The target is a protein annotated as a 1,4-alpha-glucan branching enzyme from Alphaproteobacteria, possibly a single domain of it. Its site spans hydrophobic strands and the edge of a helix, with arginines, lysines and aromatic loop residues alongside.

Target sequence: MSASKTTTDHDTIRKWAESRDGHPARVKGASNGGLLRIDFGKPEERLEEISWEDFFRIFDENKLAFLFQDRTAEGKVSRFFKFIDRD

Starting antibody Fv: VH: EVQLVESGGGLVKPGGSLRLSCAASGFTFSDYAMHWVRQTPEKRLEWVATISWDSEFKYFPDSVKGRFTISRDNAKNSLYLQMNSLRAEDTAVYYCARDEDEYNYSPDFAMGVWGQGTTVTVSS VL: DIVMTQTPLSLSVTPGQPASISCKSSQRGNAFLLSMSLNWYLQKPGQSPQLLIFWAFARASGVPDRFSGSGSGTDFTLKISRVEAEDVGVYYCMQSLHVRFTFGGGTKVEIK

The predicted pose of the binder on its target:
Amino acid sequence: MSASKTTTDHDTIRKWAESRDGHPARVKGASNGGLLRIDFGKPEERLEEISWEDFFRIFDENKLAFLFQDRTAEGKVSRFFKFIDRD
Amino acid sequence: EVQLVESGGGLVKPGGSLRLSCAASGFTFSDYAMHWVRQTPEKRLEWVATISWDSEFKYFPDSVKGRFTISRDNAKNSLYLQMNSLRAEDTAVYYCARDEDEYNYSPDFAMGVWGQGTTVTVSS
Amino acid sequence: DIVMTQTPLSLSVTPGQPASISCKSSQRGNAFLLSMSLNWYLQKPGQSPQLLIFWAFARASGVPDRFSGSGSGTDFTLKISRVEAEDVGVYYCMQSLHVRFTFGGGTKVEIK
Repeated sequence: MSASKTTTDHDTIRKWAESRDGHPARVKGASNGGLLRIDFGKPEERLEEISWEDFFRIFDENKLAFLFQDRTAEGKVSRFFKFIDRD
Repeated sequence: EVQLVESGGGLVKPGGSLRLSCAASGFTFSDYAMHWVRQTPEKRLEWVATISWDSEFKYFPDSVKGRFTISRDNAKNSLYLQMNSLRAEDTAVYYCARDEDEYNYSPDFAMGVWGQGTTVTVSS
Repeated sequence: DIVMTQTPLSLSVTPGQPASISCKSSQRGNAFLLSMSLNWYLQKPGQSPQLLIFWAFARASGVPDRFSGSGSGTDFTLKISRVEAEDVGVYYCMQSLHVRFTFGGGTKVEIK
């Protein structure tokens, strides 16, 4: 069962991302308070790395939840995630 | 050098089937989610299907769900759209498009590379 | 489904003058998520669509800085500060929230 999971727990999100070499980021120059991403691997020039503290402040302020997958149906480590509404 | 080339379009009668292919080159195909988008004769753009980089997630709008299937062969750098039970309203130019999320964190990012399109005409 | 409404349907612009295109989403709720899912595309005559703006605000690679995106709530705007002949075509907004991609109806931009 390829189970997608949803969480708002900061440690769960951080551990999931960091175990996949993901770093908290936001879009450079966004006028609307910064848009969030997790940046895996090679840095993207349109993103700027931020602290996990700043990431989770924005995450909570905008009432986001994290939809994610640990492993694919074939058992490989998954990098699938998206932000969704908290409820 | 990044390129997507669609093929397999043609004329088909209502109720018929058609299989579209999209050949990718110039990038690591297996890192990217892929989309099919069609453009109607009225020039409206309509999303048709999405597949994650590993085929784990596949998404369709209600208008084609149950009739269309999407697949990929990462070893052949190829994307496919199987269209069954075709209707007149499926007449369109069909594009394949690469999702710009380089690491496939989400198949709902942006469509930054598009093919030239292949024309499907469903007519009696 | 989310409906993306574009205005105007067509726009005729004198070269060097600004242009502004509106895209409104029927989706209510989290403006942050909608902004994260909002893209703009240009289809030049005889060509496939090309990405201009993603994340509502970010220019795609190679897109001139005369193109800018902005948004508030469910309302999004694409601005061209000085229209050039090469900017002719049909502009589409698109949203991808919940992996259900919905395009606006398009705005045709012409040179007077």

Every structure here is predicted, and every reported effect comes from a computed assessment of the interface rather than a measurement. Numbering is sequential along each chain. Binder residues are marked HC (heavy chain) or LC (light chain), and unmarked residues are the target's.

## Step 1: CDR-H2 and CDR-L1

Predicted affinity for the HC S55G + HC E56G + LC A31P variant stays about the same. HC Glu56 gives up its contacts with Thr72 and the Ala73 backbone, which appear dispensable here. The other two positions make no steady contact, and the parent is retained.

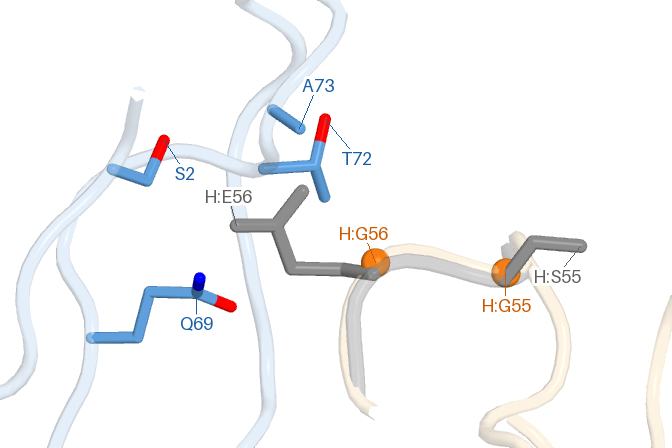
HC E56G and HC S55G, with old side chains gray, new ones orange, and target Ser2, Gln69, Thr72 and Ala73 blue. The close-ups each come from a single predicted structure, whose polar contacts are dashed; the discussion ignores those that don't recur across predictions.

## Step 2: CDR-H3 and two light-chain serines

As a result of HC P107G + LC S35M + LC S61W, predicted affinity increases. LC Met35 reaches Leu35, plausibly burying more hydrophobic surface, while LC Trp61 only grazes Glu45. HC Pro107's contact with Phe80 disappears, as does the salt bridge from HC Asp108 to Lys82. No edit can be credited alone, and all three are carried forward.

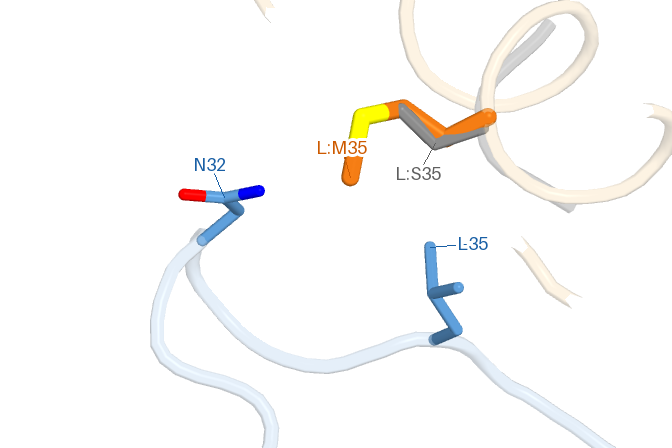
LC S35M with target Asn32 and Leu35.

## Step 3: LC position 59

LC R59T likely leaves modelled complex formation about unchanged. Arginine and threonine both merely brush Arg46, so there seems little to lose. The edit is not kept.

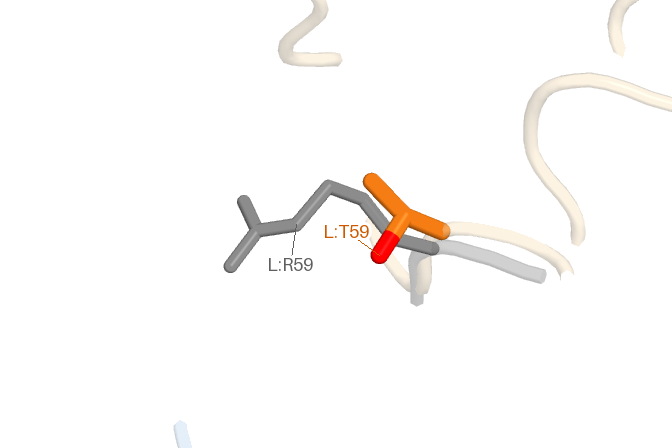
LC R59T, with no target residue close enough to draw.

## Step 4: Leucine at HC 108

Predicted affinity for the HC D108L variant goes down. Either side chain only skims Arg37, but an aspartate may suit this basic neighborhood better than a hydrocarbon. The parent stands.

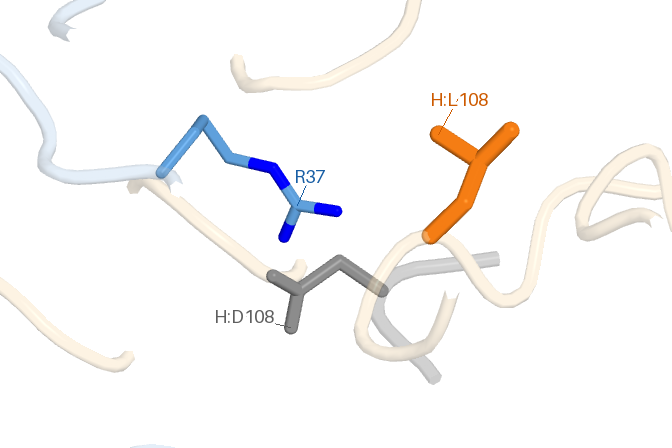
HC D108L with target Arg37.

## Step 5: Three aromatic positions

As a result of HC Y105W + LC W55E + LC F57W, computed affinity decreases. LC Glu55 forms a salt bridge with Arg37 but loses the tryptophan's packing against Val27 and Leu47. HC Trp105 lacks the tyrosine's hydrogen bonds to Arg79 and the Phe81 backbone, and LC Trp57 misses Val27. Any of these losses could outweigh the new charge pair, and the set is dropped.

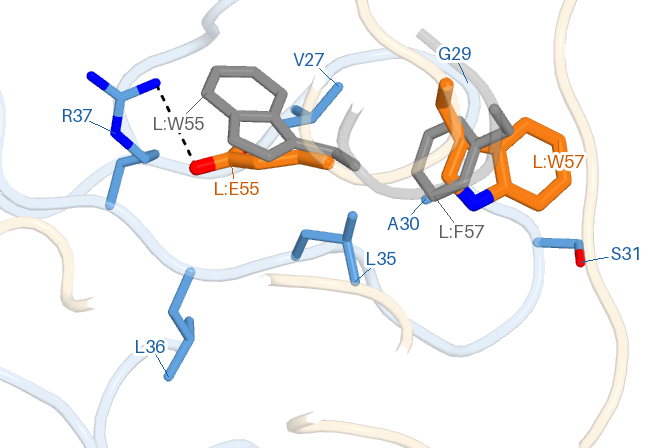
LC F57W and LC W55E with target Val27, Ala30, Leu35 and Arg37.

## Step 6: CDR-L2 and CDR-L3

LC A58F + LC W61S + LC H98E is predicted to favor complex formation. Where alanine has no steady contact, LC Phe58 lies against Val27 and Arg46, and Arg46 also gains a salt bridge from HC Asp101. The other two edits involve only glancing contacts, so the new ring is a plausible but unproven cause. This variant becomes the parent.

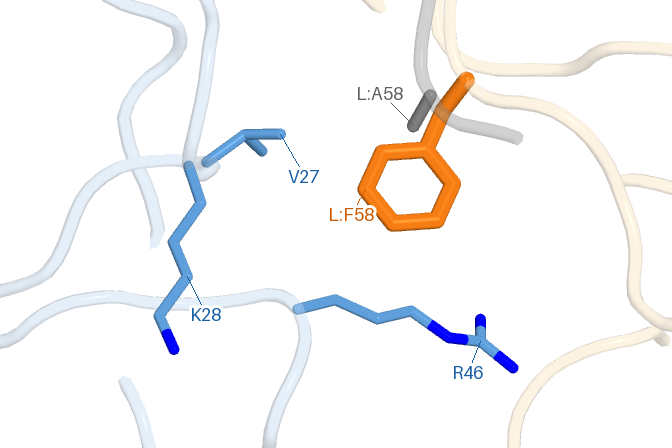
LC A58F with target Val27, Lys28 and Arg46.

## Step 7: Hydroxyls and a ring

Predicted affinity for the HC Y105F + LC F54Y + LC F57L variant goes down sharply. HC Phe105 keeps the backbone hydrogen bond to Phe81, LC Tyr54 adds a hydrogen bond to Arg46, and LC Leu57 holds Ala30 but loses Gly29. Such modest changes do not explain the size of the fall. The parent is retained.

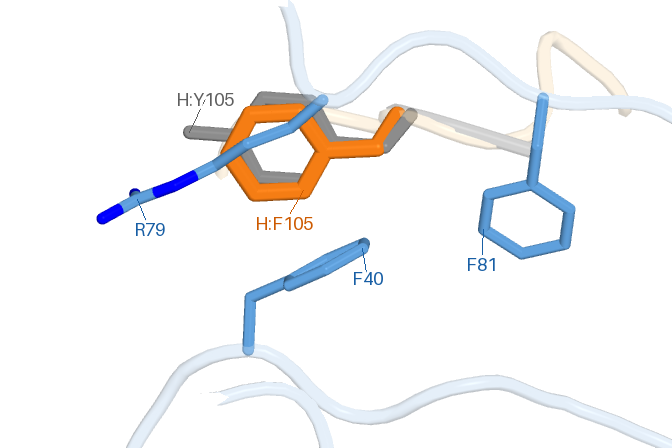
HC Y105F with target Phe40, Arg79 and Phe81.

## Step 8: CDR-H2, CDR-L1 and CDR-L2

As a result of HC Y59R + LC M36L + LC F57Y, modelled affinity decreases greatly. LC Tyr57 adds contacts with Val27 and Leu35, but LC Leu36 lacks the methionine's reach to Phe83. HC Arg59 finds no steady partner, and nearby HC Phe57 leaves Phe80. Weaker packing on these target phenylalanines may be responsible, and none of the edits is kept.

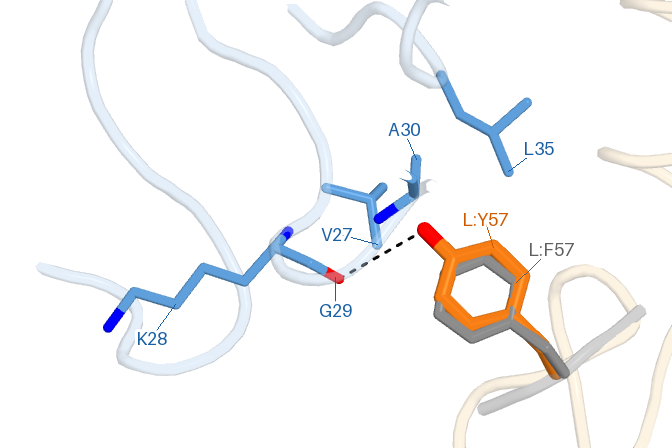
LC F57Y with target Val27, Gly29, Ala30 and Leu35.

## Step 9: Two glutamates and a phenylalanine

HC E56G + LC F58V + LC E98H is expected to disfavor complex formation. HC Gly56 forfeits hydrogen bonds to Ser2, Gln69 and Ala73, while LC Val58 retains Arg46 but falls short of Val27. Because HC E56G is tolerated in step 1, the missing ring is a suspect, although the backgrounds differ. The parent stands.

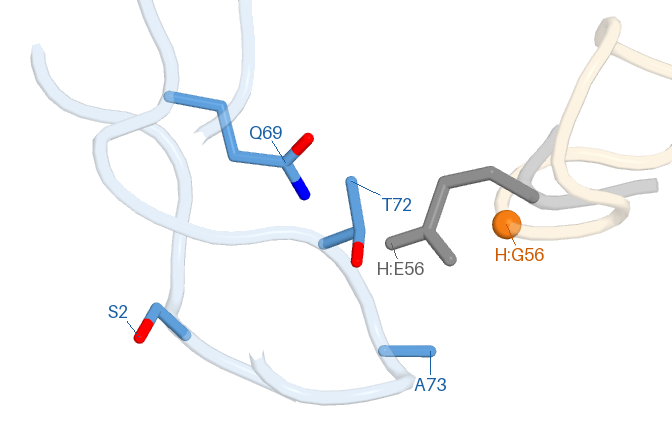
HC E56G with target Ser2, Gln69, Thr72 and Ala73.

## Step 10: Leucine at HC 57

Predicted affinity for the HC F57L variant goes down steeply. Leucine still meets Phe80, but neighboring HC Glu56 loses its hydrogen bond to Gln69 and approaches the like-charged Glu74. A flat ring may fit Phe80 and position the loop better than a branched chain. The edit is dropped.

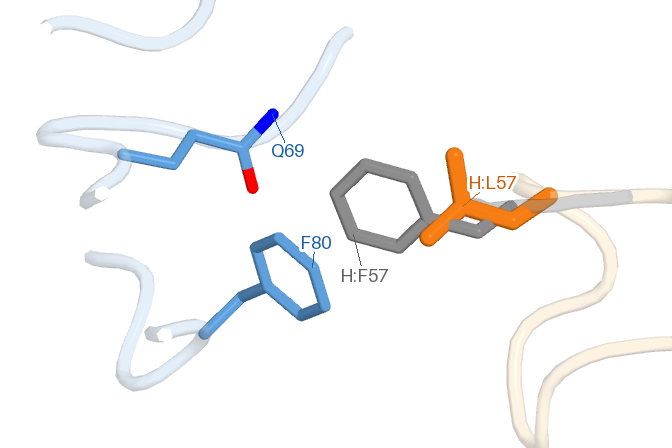
HC F57L with target Gln69 and Phe80.

## Step 11: Proline at HC 108

As a result of HC D108P, predicted affinity decreases. The faint Arg37 contact vanishes, and HC Tyr105 loses both Phe40 and its backbone bond to Phe81. Proline may reshape the loop, though the loss of charge, shared with leucine in step 4, could also matter. The parent is unchanged.

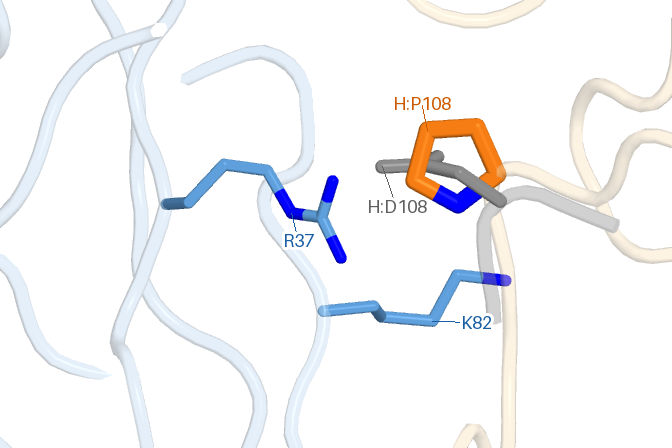
HC D108P with target Arg37 and Lys82.

## Step 12: Tyrosine at HC 57

HC F57Y is predicted to disfavor complex formation strongly. The ring stays on Phe80, and the tyrosine hydrogen-bonds to Gln69 in place of HC Glu56. The hydroxyl thus seems to add bulk and a desolvation cost for no net bond. Phenylalanine is retained.

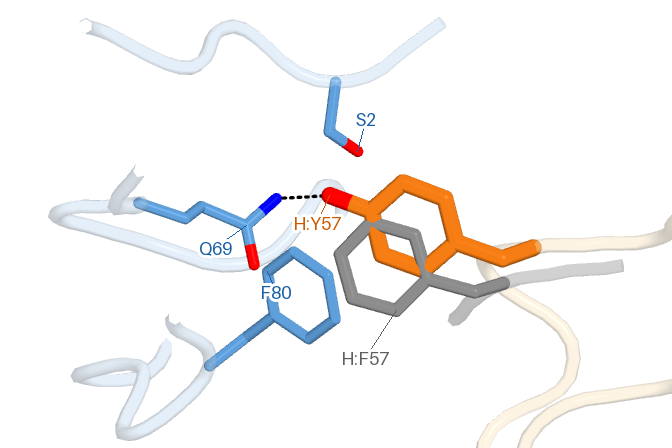
HC F57Y with target Ser2, Gln69 and Phe80.

## Step 13: Isoleucine at LC 33

Predicted affinity for the LC L33I variant goes down sharply. Both isomers touch Leu64, Phe83, Ile84 and Asp85, so the local contacts offer no explanation. Branching nearer the backbone may shift the fit, consistent with contacts lost elsewhere at Gly29, Arg46 and Gln69. The parent stands.

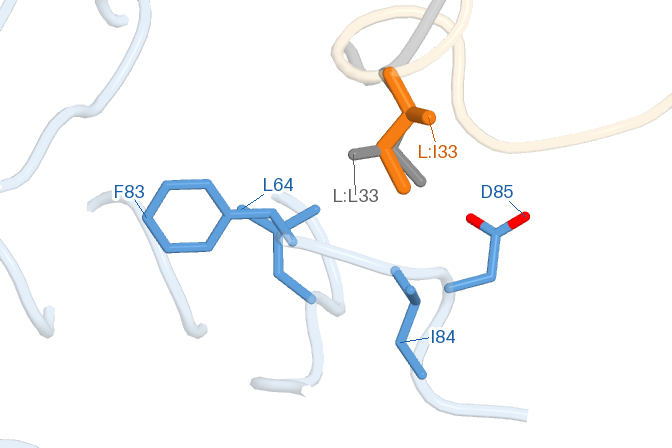
LC L33I with target Leu64, Phe83, Ile84 and Asp85.

## Step 14: Glutamate at LC 33

As a result of LC L33E, computed affinity decreases greatly. Glutamate exchanges the leucine's packing for a salt bridge with Lys82 and a hydrogen bond to the Phe83 backbone. These polar bonds apparently cannot repay the lost hydrophobic burial, and leucine is kept.

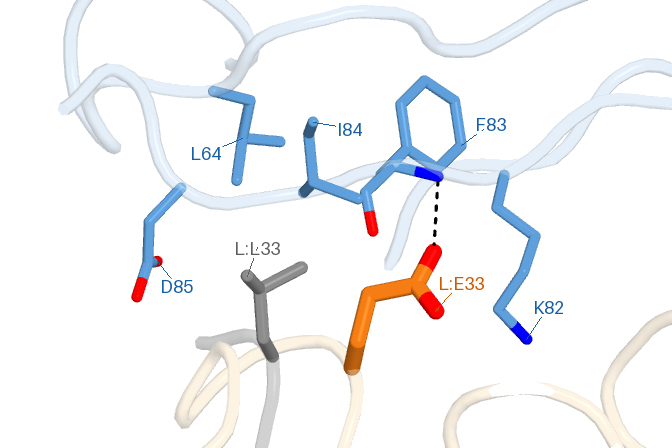
LC L33E with target Leu64, Lys82, Phe83, Ile84 and Asp85.

## Step 15: An aspartate and two tyrosines

HC E56D + LC W55Y + LC F57Y likely disfavors modelled complex formation. The shorter HC Asp56 loses the glutamate's hydrogen bonds. LC Tyr55 bonds to Arg37 but releases Arg46, which also loses its salt bridge with HC Glu100. The broader packing of LC Tyr57 seems not to compensate, and the set is dropped.

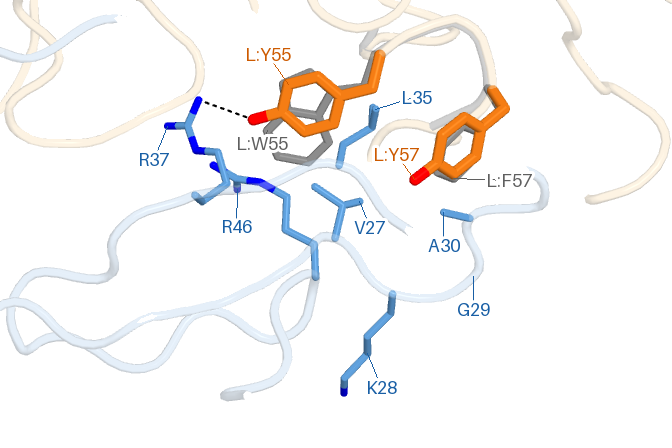
LC F57Y and LC W55Y with target Val27, Leu35, Arg37 and Arg46.

## Step 16: LC position 100

Predicted affinity for the LC R100P variant goes up. Neither residue steadily touches the target, and the only new contact is between LC Phe57 and Leu35. The effect is presumably indirect, perhaps through a stiffer CDR-L3 or less positive charge facing a basic site. The edit is carried forward.

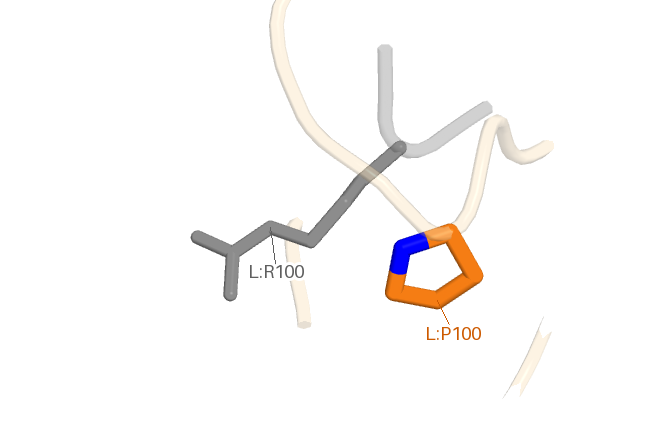
LC R100P, with no target residue close enough to draw.

## What the target favors

The step 16 variant ranks highest, with predicted binding far better than the start's. It carries HC P107G + LC S35M + LC A58F + LC H98E + LC R100P.

Final design: VH: EVQLVESGGGLVKPGGSLRLSCAASGFTFSDYAMHWVRQTPEKRLEWVATISWDSEFKYFPDSVKGRFTISRDNAKNSLYLQMNSLRAEDTAVYYCARDEDEYNYSGDFAMGVWGQGTTVTVSS VL: DIVMTQTPLSLSVTPGQPASISCKSSQRGNAFLLMMSLNWYLQKPGQSPQLLIFWAFFRASGVPDRFSGSGSGTDFTLKISRVEAEDVGVYYCMQSLEVPFTFGGGTKVEIK

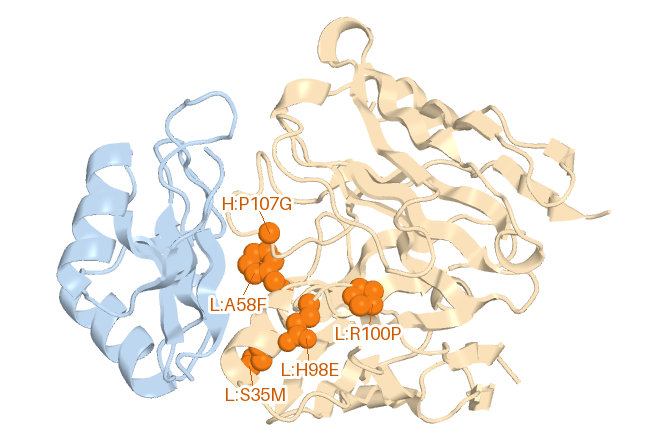
The final complex, with the target pale blue, the binder pale orange, and side chains that differ from the start as orange spheres.

The predictions favor closely fitted hydrophobic side chains. Single edits make the clearest case for leucine at LC 33, against Leu64 and Phe83, and phenylalanine at HC 57, against Phe80. LC Phe32 extends the packing toward the helix, though it is never varied. Grouped edits suggest, less firmly, keeping LC Met36, LC Trp55, LC Phe57 and LC Phe58 over the surface formed by Val27, Leu35 and Arg46, and HC Tyr105 beside Phe40, Arg79 and Phe81.

Around this core, the models favor an acidic CDR-H3. HC Glu100, HC Asp101 and HC Glu102 together pair with Arg37, Lys42 and Arg46, and aspartate outranks leucine and proline at HC 108. Away from direct contact, proline is preferred to arginine at LC 100.

The predictions argue against trading hydrophobic packing for a salt bridge. They also argue against assuming that a conservative edit is safe, since a moved methyl at LC 33 or an added hydroxyl at HC 57 carries a large computed cost.